The target is a stretch of Pks1, a polyketide synthase from Mycobacterium. Its site is a patch of helices and adjoining loops, where exposed hydrophobic side chains lie among polar and charged ones.

Target sequence: MGLVCLQAAAVLGRPSAEDVDPDTEFGDLGFDSLTAVELRNRLKTATGLTLPPTVIFDHPTPTAVAEYVAQQMSGSRPTESGDPTSQVVEPAAAEVSVHA

The starting design is a 94-residue minibinder that meets the site with its first two helices: SNHISKAKLEILLEMGFMMLFDIYLFLRREKKYEGFKDFRKALSSLKRLTRAAEKDPSTVTKTDMREFLKLVKKVVKENKIDLDYKDFEKLINN

Co-folded model of the target and the binder:
Amino acid sequence: MGLVCLQAAAVLGRPSAEDVDPDTEFGDLGFDSLTAVELRNRLKTATGLTLPPTVIFDHPTPTAVAEYVAQQMSGSRPTESGDPTSQVVEPAAAEVSVHA
Amino acid sequence: SNHISKAKLEILLEMGFMMLFDIYLFLRREKKYEGFKDFRKALSSLKRLTRAAEKDPSTVTKTDMREFLKLVKKVVKENKIDLDYKDFEKLINN
């Protein structure tokens, strides 16, 4: 039961972190633009990290965000490795590659 | 002037994220795979502007935000998305 699922449950109004599947993309968990902003703000407050609102696009599941946050907190100060990577993860479309 | 106050810039960047999240949800739901190419360009622009604003807000100008909006308008028009960016445009200008 992780911090990200706890905060996501709170934002979505769900009774517990166990109600949030950590491997489901935020768009499929019922997030919209307002709840995505709220989640990022709660995580920024809870972790003290600089989390740009675009973090949801780079790390589109609770597990991916949790791994990123843990990396930022345990492996180094959030300064030197805190530059956003330029990697743009296609949300939901990662399984549906541009084949056509 | 071309300057944006820090408070207005924070609002614009958040509005920019919200527009892109709404576009993302639409493209996923409608399975408009070709739309993600232009979406990624708009997202890259917003990420660059957000990082610049975090370092020094005074470096991000109305021109920068208009160029971002141009990228948003392109993906909106080409994918026929129902997105209202008039409030964003008004805030840039005044």
């Amino acid at each position: 039961m992780g911090l990200v699922c706890l905060q996501a449950a709170a934002v979505l109004g769900r009774p517990s972190a166990e109600d949030v599947d950590p491997d489901t993309e935020f768009g499929d968990l019922g997030f919209d633009s307002l709840t995505a902003v709220e989640l990022r703000n709660r995580l920024k407050t809870a972790t003290g990290l600089t989390l740009p609102p675009t973090v949801i696009f780079d790390h589109p599941t609770p597990t991916a965000v949790a791994e990123y946050v843990a990396q930022q907190m345990s492996g180094s100060r959030p300064t030197e490795s805190g530059d956003p990577t330029s990697q743009v993860v296609e949300p939901a479309a990662a399984e549906v590659s541009v084949h056509a | 002037s071309n300057h944006i106050s820090k408070a207005k810039l924070e609002i614009l960047l958040e509005m920019g994220f919200m527009m892109l999240f709404d576009i993302y949800l639409f493209l996923r739901r409608e399975k408009k795979y070709e739309g993600f190419k232009d979406f990624r360009k708009a997202l890259s622009s917003l990420k660059r502007l957000t990082r610049a604003a975090e370092k020094d807000p005074s470096t991000v100008t109305k021109t920068d935000m208009r160029e971002f909006l141009k990228l948003v308008k392109k993906v909106v028009k080409e994918n026929k998305i129902d997105l209202d960016y008039k409030d964003f445009e008004k805030l840039i200008n005044n």

Nothing here is measured at the bench: the structures are computed, and each effect is judged from a model's assessment of the interface. Every design is built on, and compared with, the best so far, called the template.

## Design 1: positions 28 and 40

The binder takes tyrosine in place of Arg28 on helix 1 and lysine in place of Arg40 on helix 2. The first arginine forms salt bridges with target Glu25 and Asp28; the second has no steady contact. The pair is predicted to impair binding. Tyr28 hydrogen-bonds to and rests against target Asp28, while Lys40 touches target Glu90. Losing a positive charge beside two carboxylates may be the cost, though neither substitution is isolated.

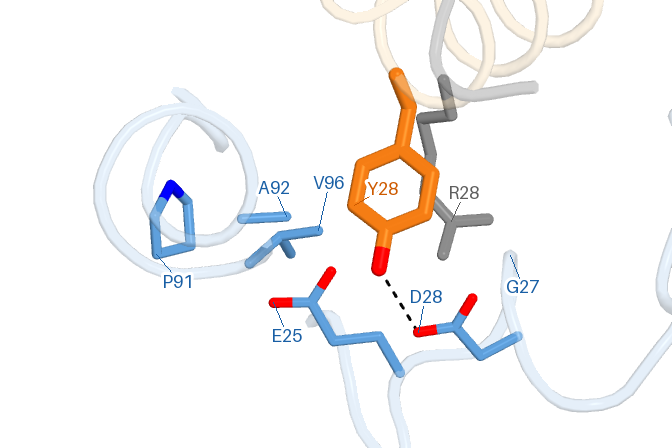
Tyrosine (orange) in place of binder Arg28 (gray), with target Glu25, Gly27 and Asp28 in blue. Throughout, dashed lines are the polar contacts of just the one model drawn; the discussion ignores those that don't recur across predictions.

## Design 2: position 39

On helix 2, tyrosine stands in place of Phe39, which lies against target Phe57. The design is expected to be a weaker binder. Tyr39 keeps that contact, but binder Tyr24 loses its own with Phe57, while binder Glu14 gains a salt bridge to target Arg40. The added hydroxyl may disturb packing around the target's ring.

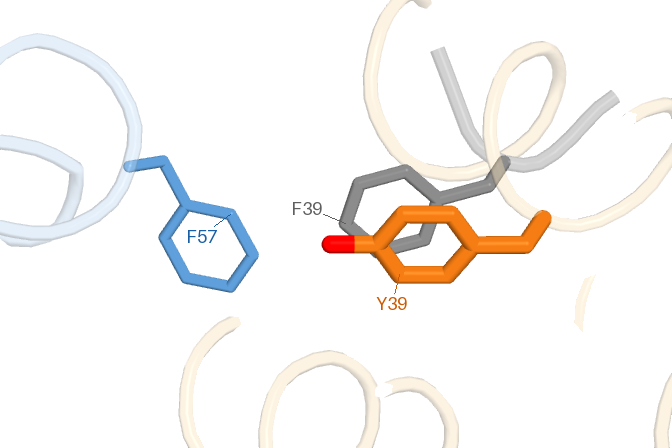
Tyrosine in place of binder Phe39, with target Phe57.

## Design 3: position 33

Here isoleucine is in place of Tyr33, a helix 2 residue with no lasting target contact. Predicted binding is essentially unchanged. Isoleucine finds no partner either, which probably explains the tolerance.

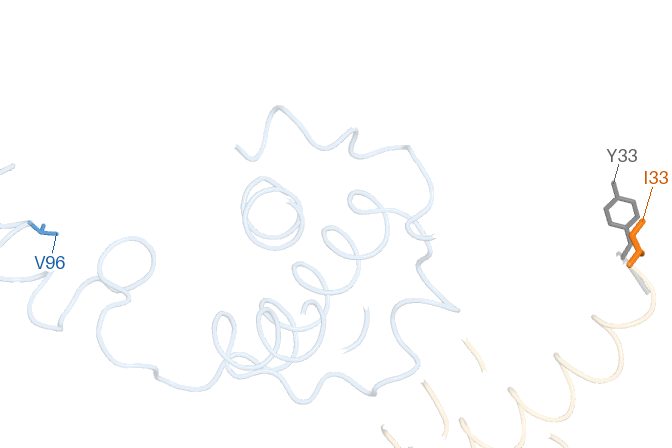
Isoleucine in place of binder Tyr33, with target Val96.

## Design 4: positions 17 and 40

The binder has tyrosine in place of Phe17 and isoleucine in place of Arg40. From helix 1, Phe17 touches target Ala36, Val37, Pro53, Thr54 and Phe57; the arginine has no regular partner. By the model, this design is less likely to bind. The pose shifts, Tyr17 retains only Pro53 and Thr54, and Ile40 stays unengaged. Binder Asp22 gains a hydrogen bond to the backbone of target Ser33, but binder Glu14 leaves target Val37 and binder Leu43 leaves target Phe57. A hydroxyl in largely nonpolar surroundings is one possible cause.

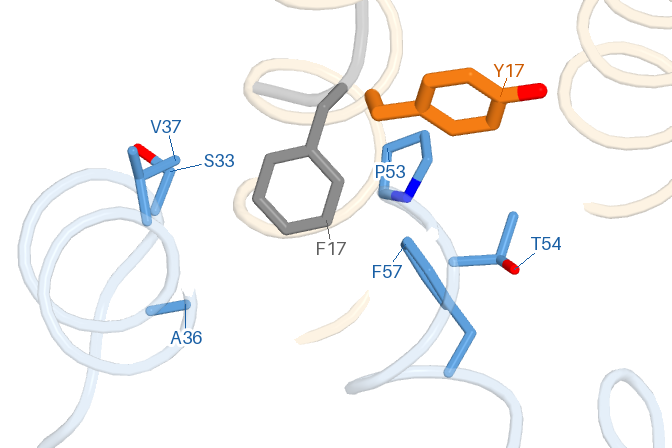
Tyrosine in place of binder Phe17, with target Ala36, Val37, Pro53, Thr54 and Phe57.

## Design 5: position 14

Tryptophan goes in place of Glu14, which leans on target Val37 from helix 1. This is predicted to impair binding severely. The model cannot place the binder with confidence, so there are no contacts to read; the indole may simply be too bulky here.

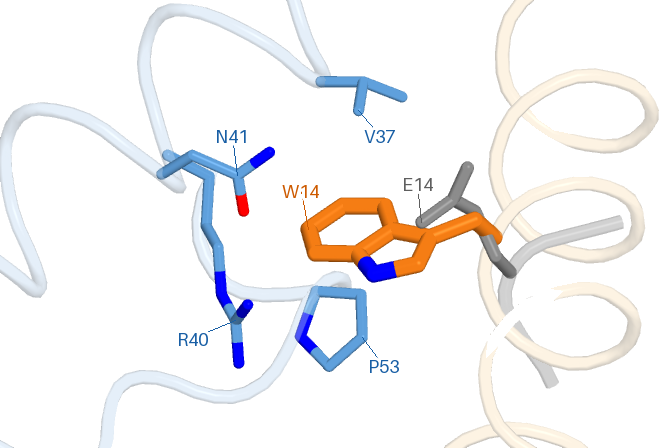
Tryptophan in place of binder Glu14, with target Val37, Arg40, Asn41 and Pro53.

## Design 6: positions 22 and 24

Helix 1 carries asparagine in place of Asp22 and tryptophan in place of Tyr24. Asp22 hydrogen-bonds to target Ser33, while Tyr24 hydrogen-bonds to target Glu25 and touches Phe57. A weaker binder is expected. Asn22 only grazes Ser33, Trp24 meets target Gly27 and Phe57, and binder Leu25 also reaches Gly27. The new packing apparently fails to repay the lost hydrogen bonds.

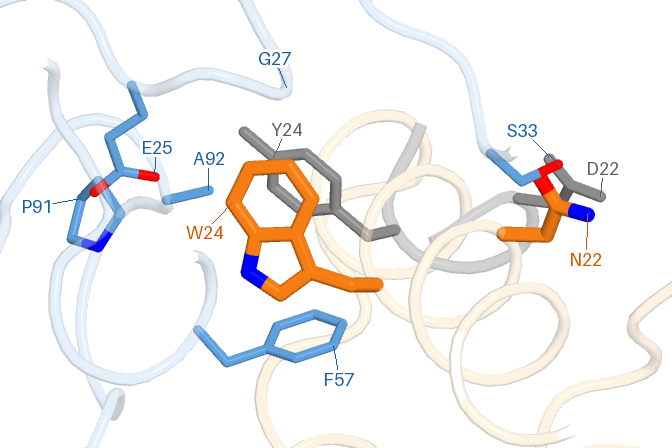
Tryptophan in place of binder Tyr24 and asparagine in place of Asp22, with target Glu25, Gly27, Ser33 and Phe57.

## Design 7: position 14

This design puts alanine in place of Glu14, the neighbor of target Val37. The model rates it less likely to bind. Ala14 makes no steady contact, presumably because a methyl group is too short to reach the valine.

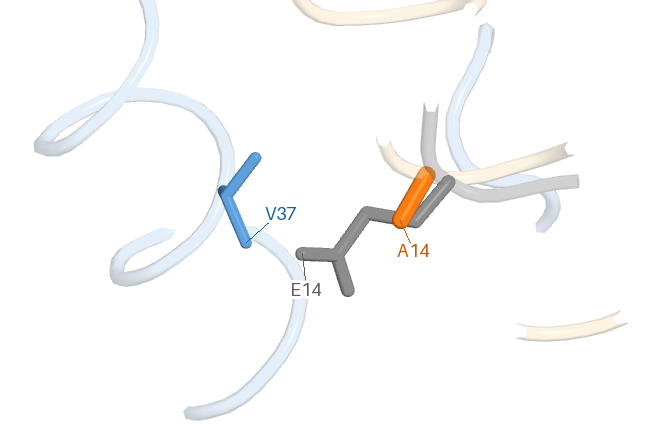
Alanine in place of binder Glu14, with target Val37.

## Design 8: position 36

Tyrosine sits in place of Phe36, which has no consistent hold on the target from helix 2. The design is about as likely to bind as the template, by the model. Tyr36 is likewise unengaged, so its hydroxyl probably has little to disturb.

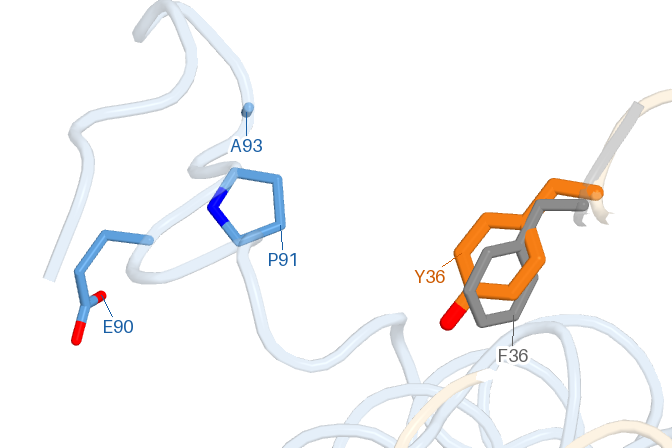
Tyrosine in place of binder Phe36, with target Glu90, Pro91 and Ala93.

## Design 9: position 17

The only substitution is tyrosine in place of Phe17, the ring set among target Ala36, Val37, Pro53, Thr54 and Phe57. It is predicted to impair binding. As in design 4, the pose moves, Tyr17 keeps just Pro53 and Thr54, and binder Asp22 bonds to the backbone of target Ser33. The hydroxyl alone is therefore enough, probably because burying it in this hydrophobic pocket is costly.

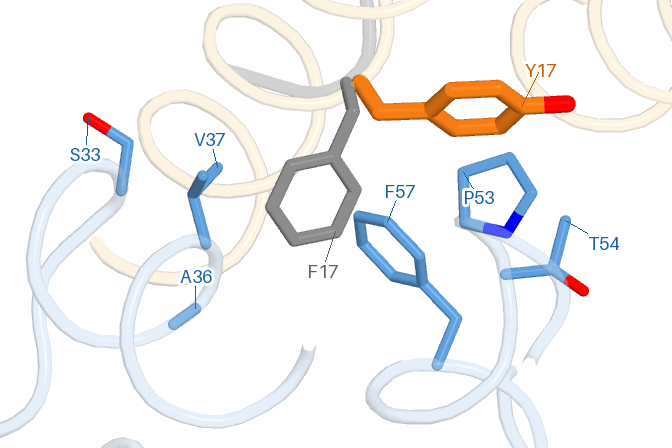
Tyrosine in place of binder Phe17, with target Ser33, Ala36, Val37, Pro53, Thr54 and Phe57.

## Design 10: positions 24 and 39

Valine in place of Tyr24 accompanies tyrosine in place of Phe39. Both original rings touch target Phe57, and Tyr24 also hydrogen-bonds to target Glu25. The result is expected to be a much weaker binder. No reliable pose emerges. Tyr39 is already unfavorable alone, and changing a second neighbor of Phe57 may compound the damage.

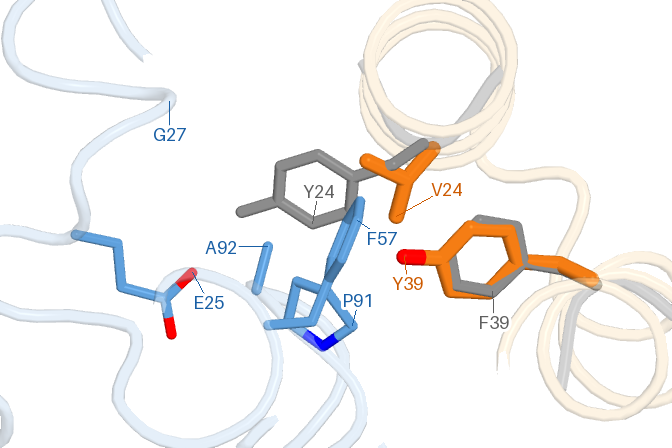
Valine in place of binder Tyr24 and tyrosine in place of Phe39, laid onto the template's pose, with target Glu25 and Phe57.

## Design 11: positions 17 and 51

The binder receives arginine in place of Phe17, in the hydrophobic pocket, and alanine in place of Arg51, a helix 2 residue without a steady contact. By the model, it is far less likely to bind. Its placement is uncertain, but burying a charge at position 17 seems the likelier cause.

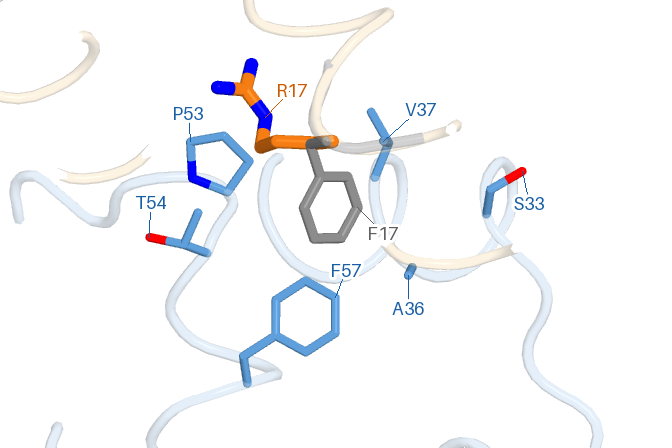
Arginine in place of binder Phe17, laid onto the template's pose, with target Ala36, Val37, Pro53 and Phe57.

## Design 12: positions 17 and 54

Tryptophan in place of Phe17 comes with glutamine in place of Glu54. Phe17 occupies the pocket, whereas Glu54, on helix 2, just brushes target Thr50 and Pro52. Together they are predicted to impair binding greatly. The model settles on no convincing pose. The pocket may be too small for an indole, though the glutamine's share is unknown.

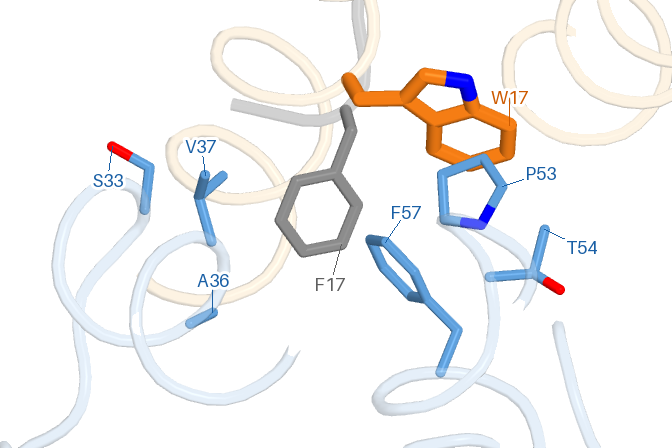
Tryptophan in place of binder Phe17, with target Ala36, Val37, Pro53 and Phe57.

## Design 13: positions 17 and 28

Glutamate goes in place of Phe17, the pocket residue, and asparagine in place of Arg28, the partner of target Glu25 and Asp28. A far weaker binder is expected. With no trustworthy pose, the reason is conjecture: a carboxylate would face nonpolar groups while the salt bridges disappear.

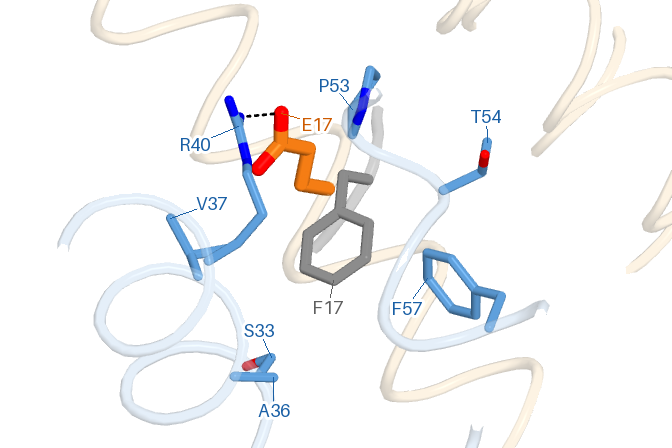
Glutamate in place of binder Phe17, with target Val37, Arg40, Pro53 and Phe57.

## Design 14: positions 24 and 28

Helix 1 has aspartate in place of Tyr24 and lysine in place of Arg28. The tyrosine hydrogen-bonds to target Glu25 and touches Phe57; the arginine pairs with target Glu25 and Asp28. The combination is predicted to improve binding and becomes the template. Asp24 still touches Phe57, and Lys28 keeps only the bridge to Glu25. Binder Phe17 now reaches target Ile56, and binder Leu25 meets target Gly27. Smaller side chains may let the helix seat more closely, but neither can be credited alone.

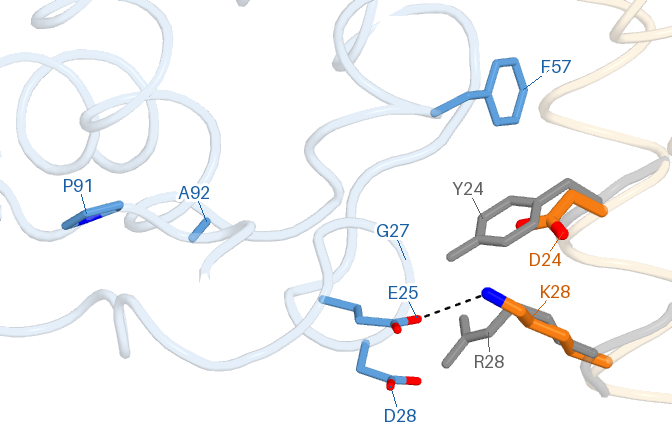
Aspartate in place of binder Tyr24 and lysine in place of Arg28, with target Glu25, Gly27, Asp28 and Phe57.

## Design 15: positions 17 and 18

Histidine in place of Phe17 is paired with leucine in place of Met18. In the current template, Phe17 contacts target Ala36, Val37, Pro53, Ile56 and Phe57, and its helix 1 neighbor Met18 covers target Ser33, Leu34 and Val37. The model finds this design much less likely to bind. It yields no dependable pose. A smaller, more polar ring may fill the pocket poorly, and branched leucine may not fit where flexible methionine does.

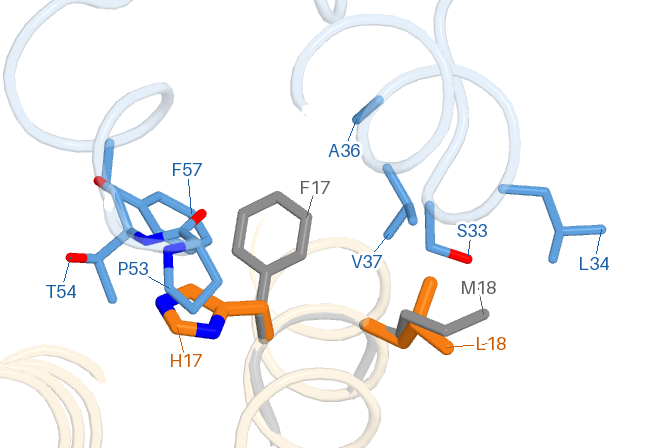
Histidine in place of binder Phe17 and leucine in place of Met18, laid onto the template's pose, with target Ser33, Leu34, Val37 and Phe57.

## Design 16: position 50

On helix 2, valine is in place of Thr50, which rests against target Pro53. This is expected to be a stronger binder, and the substitution is kept. Val50 holds the same contact. It has nearly threonine's shape, with a methyl for the hydroxyl, which probably suits the nonpolar proline ring better.

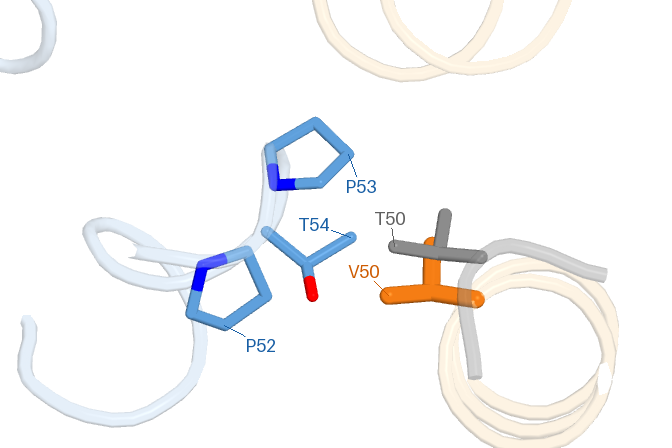
Valine in place of binder Thr50, with target Pro52, Pro53 and Thr54.

## What the target wants

Design 16 is the best overall, carrying Asp24, Lys28 and Val50. By the model, it is far more likely to bind than the starting design, and its interface is predicted with confidence.

Final sequence: SNHISKAKLEILLEMGFMMLFDIDLFLKREKKYEGFKDFRKALSSLKRLVRAAEKDPSTVTKTDMREFLKLVKKVVKENKIDLDYKDFEKLINN

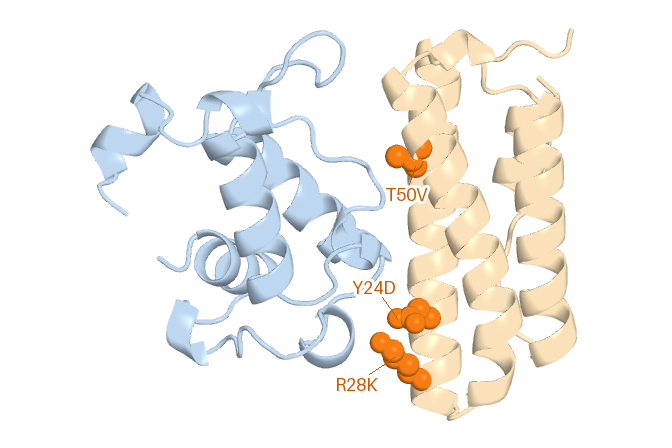
The whole final complex, with the target pale blue, the binder pale orange and the side chains that differ from the start as orange spheres.

The predictions favor phenylalanine at binder position 17, among target Ala36, Val37, Pro53, Ile56 and Phe57. Even tyrosine is unfavorable, and designs with arginine, glutamate, histidine or tryptophan there fare much worse, although each carries a second substitution.

Around that ring, the modelled interface is mostly nonpolar. Binder Leu20, Phe21, Phe39 and Leu43 surround target Phe57, binder Met18 covers target Leu34 and Val37, and binder Leu46 meets target Thr54. Of these, only Phe39 is varied alone, and it is preferred to tyrosine. Position 50 likewise does better without a hydroxyl, with valine against target Pro53.

At the rim, binder Glu14, Asp22, Lys28 and Lys47 pair with target Arg40, Ser33, Glu25 and Asp58, respectively. The predictions prefer glutamate at 14 to either alanine or tryptophan, favor Asp24 and Lys28 as a pair, and are indifferent to the substitutions tried at binder positions 33 and 36. Overall, they favor keeping complementary polar groups at the edge while avoiding charge, hydroxyls and extra bulk in the hydrophobic center.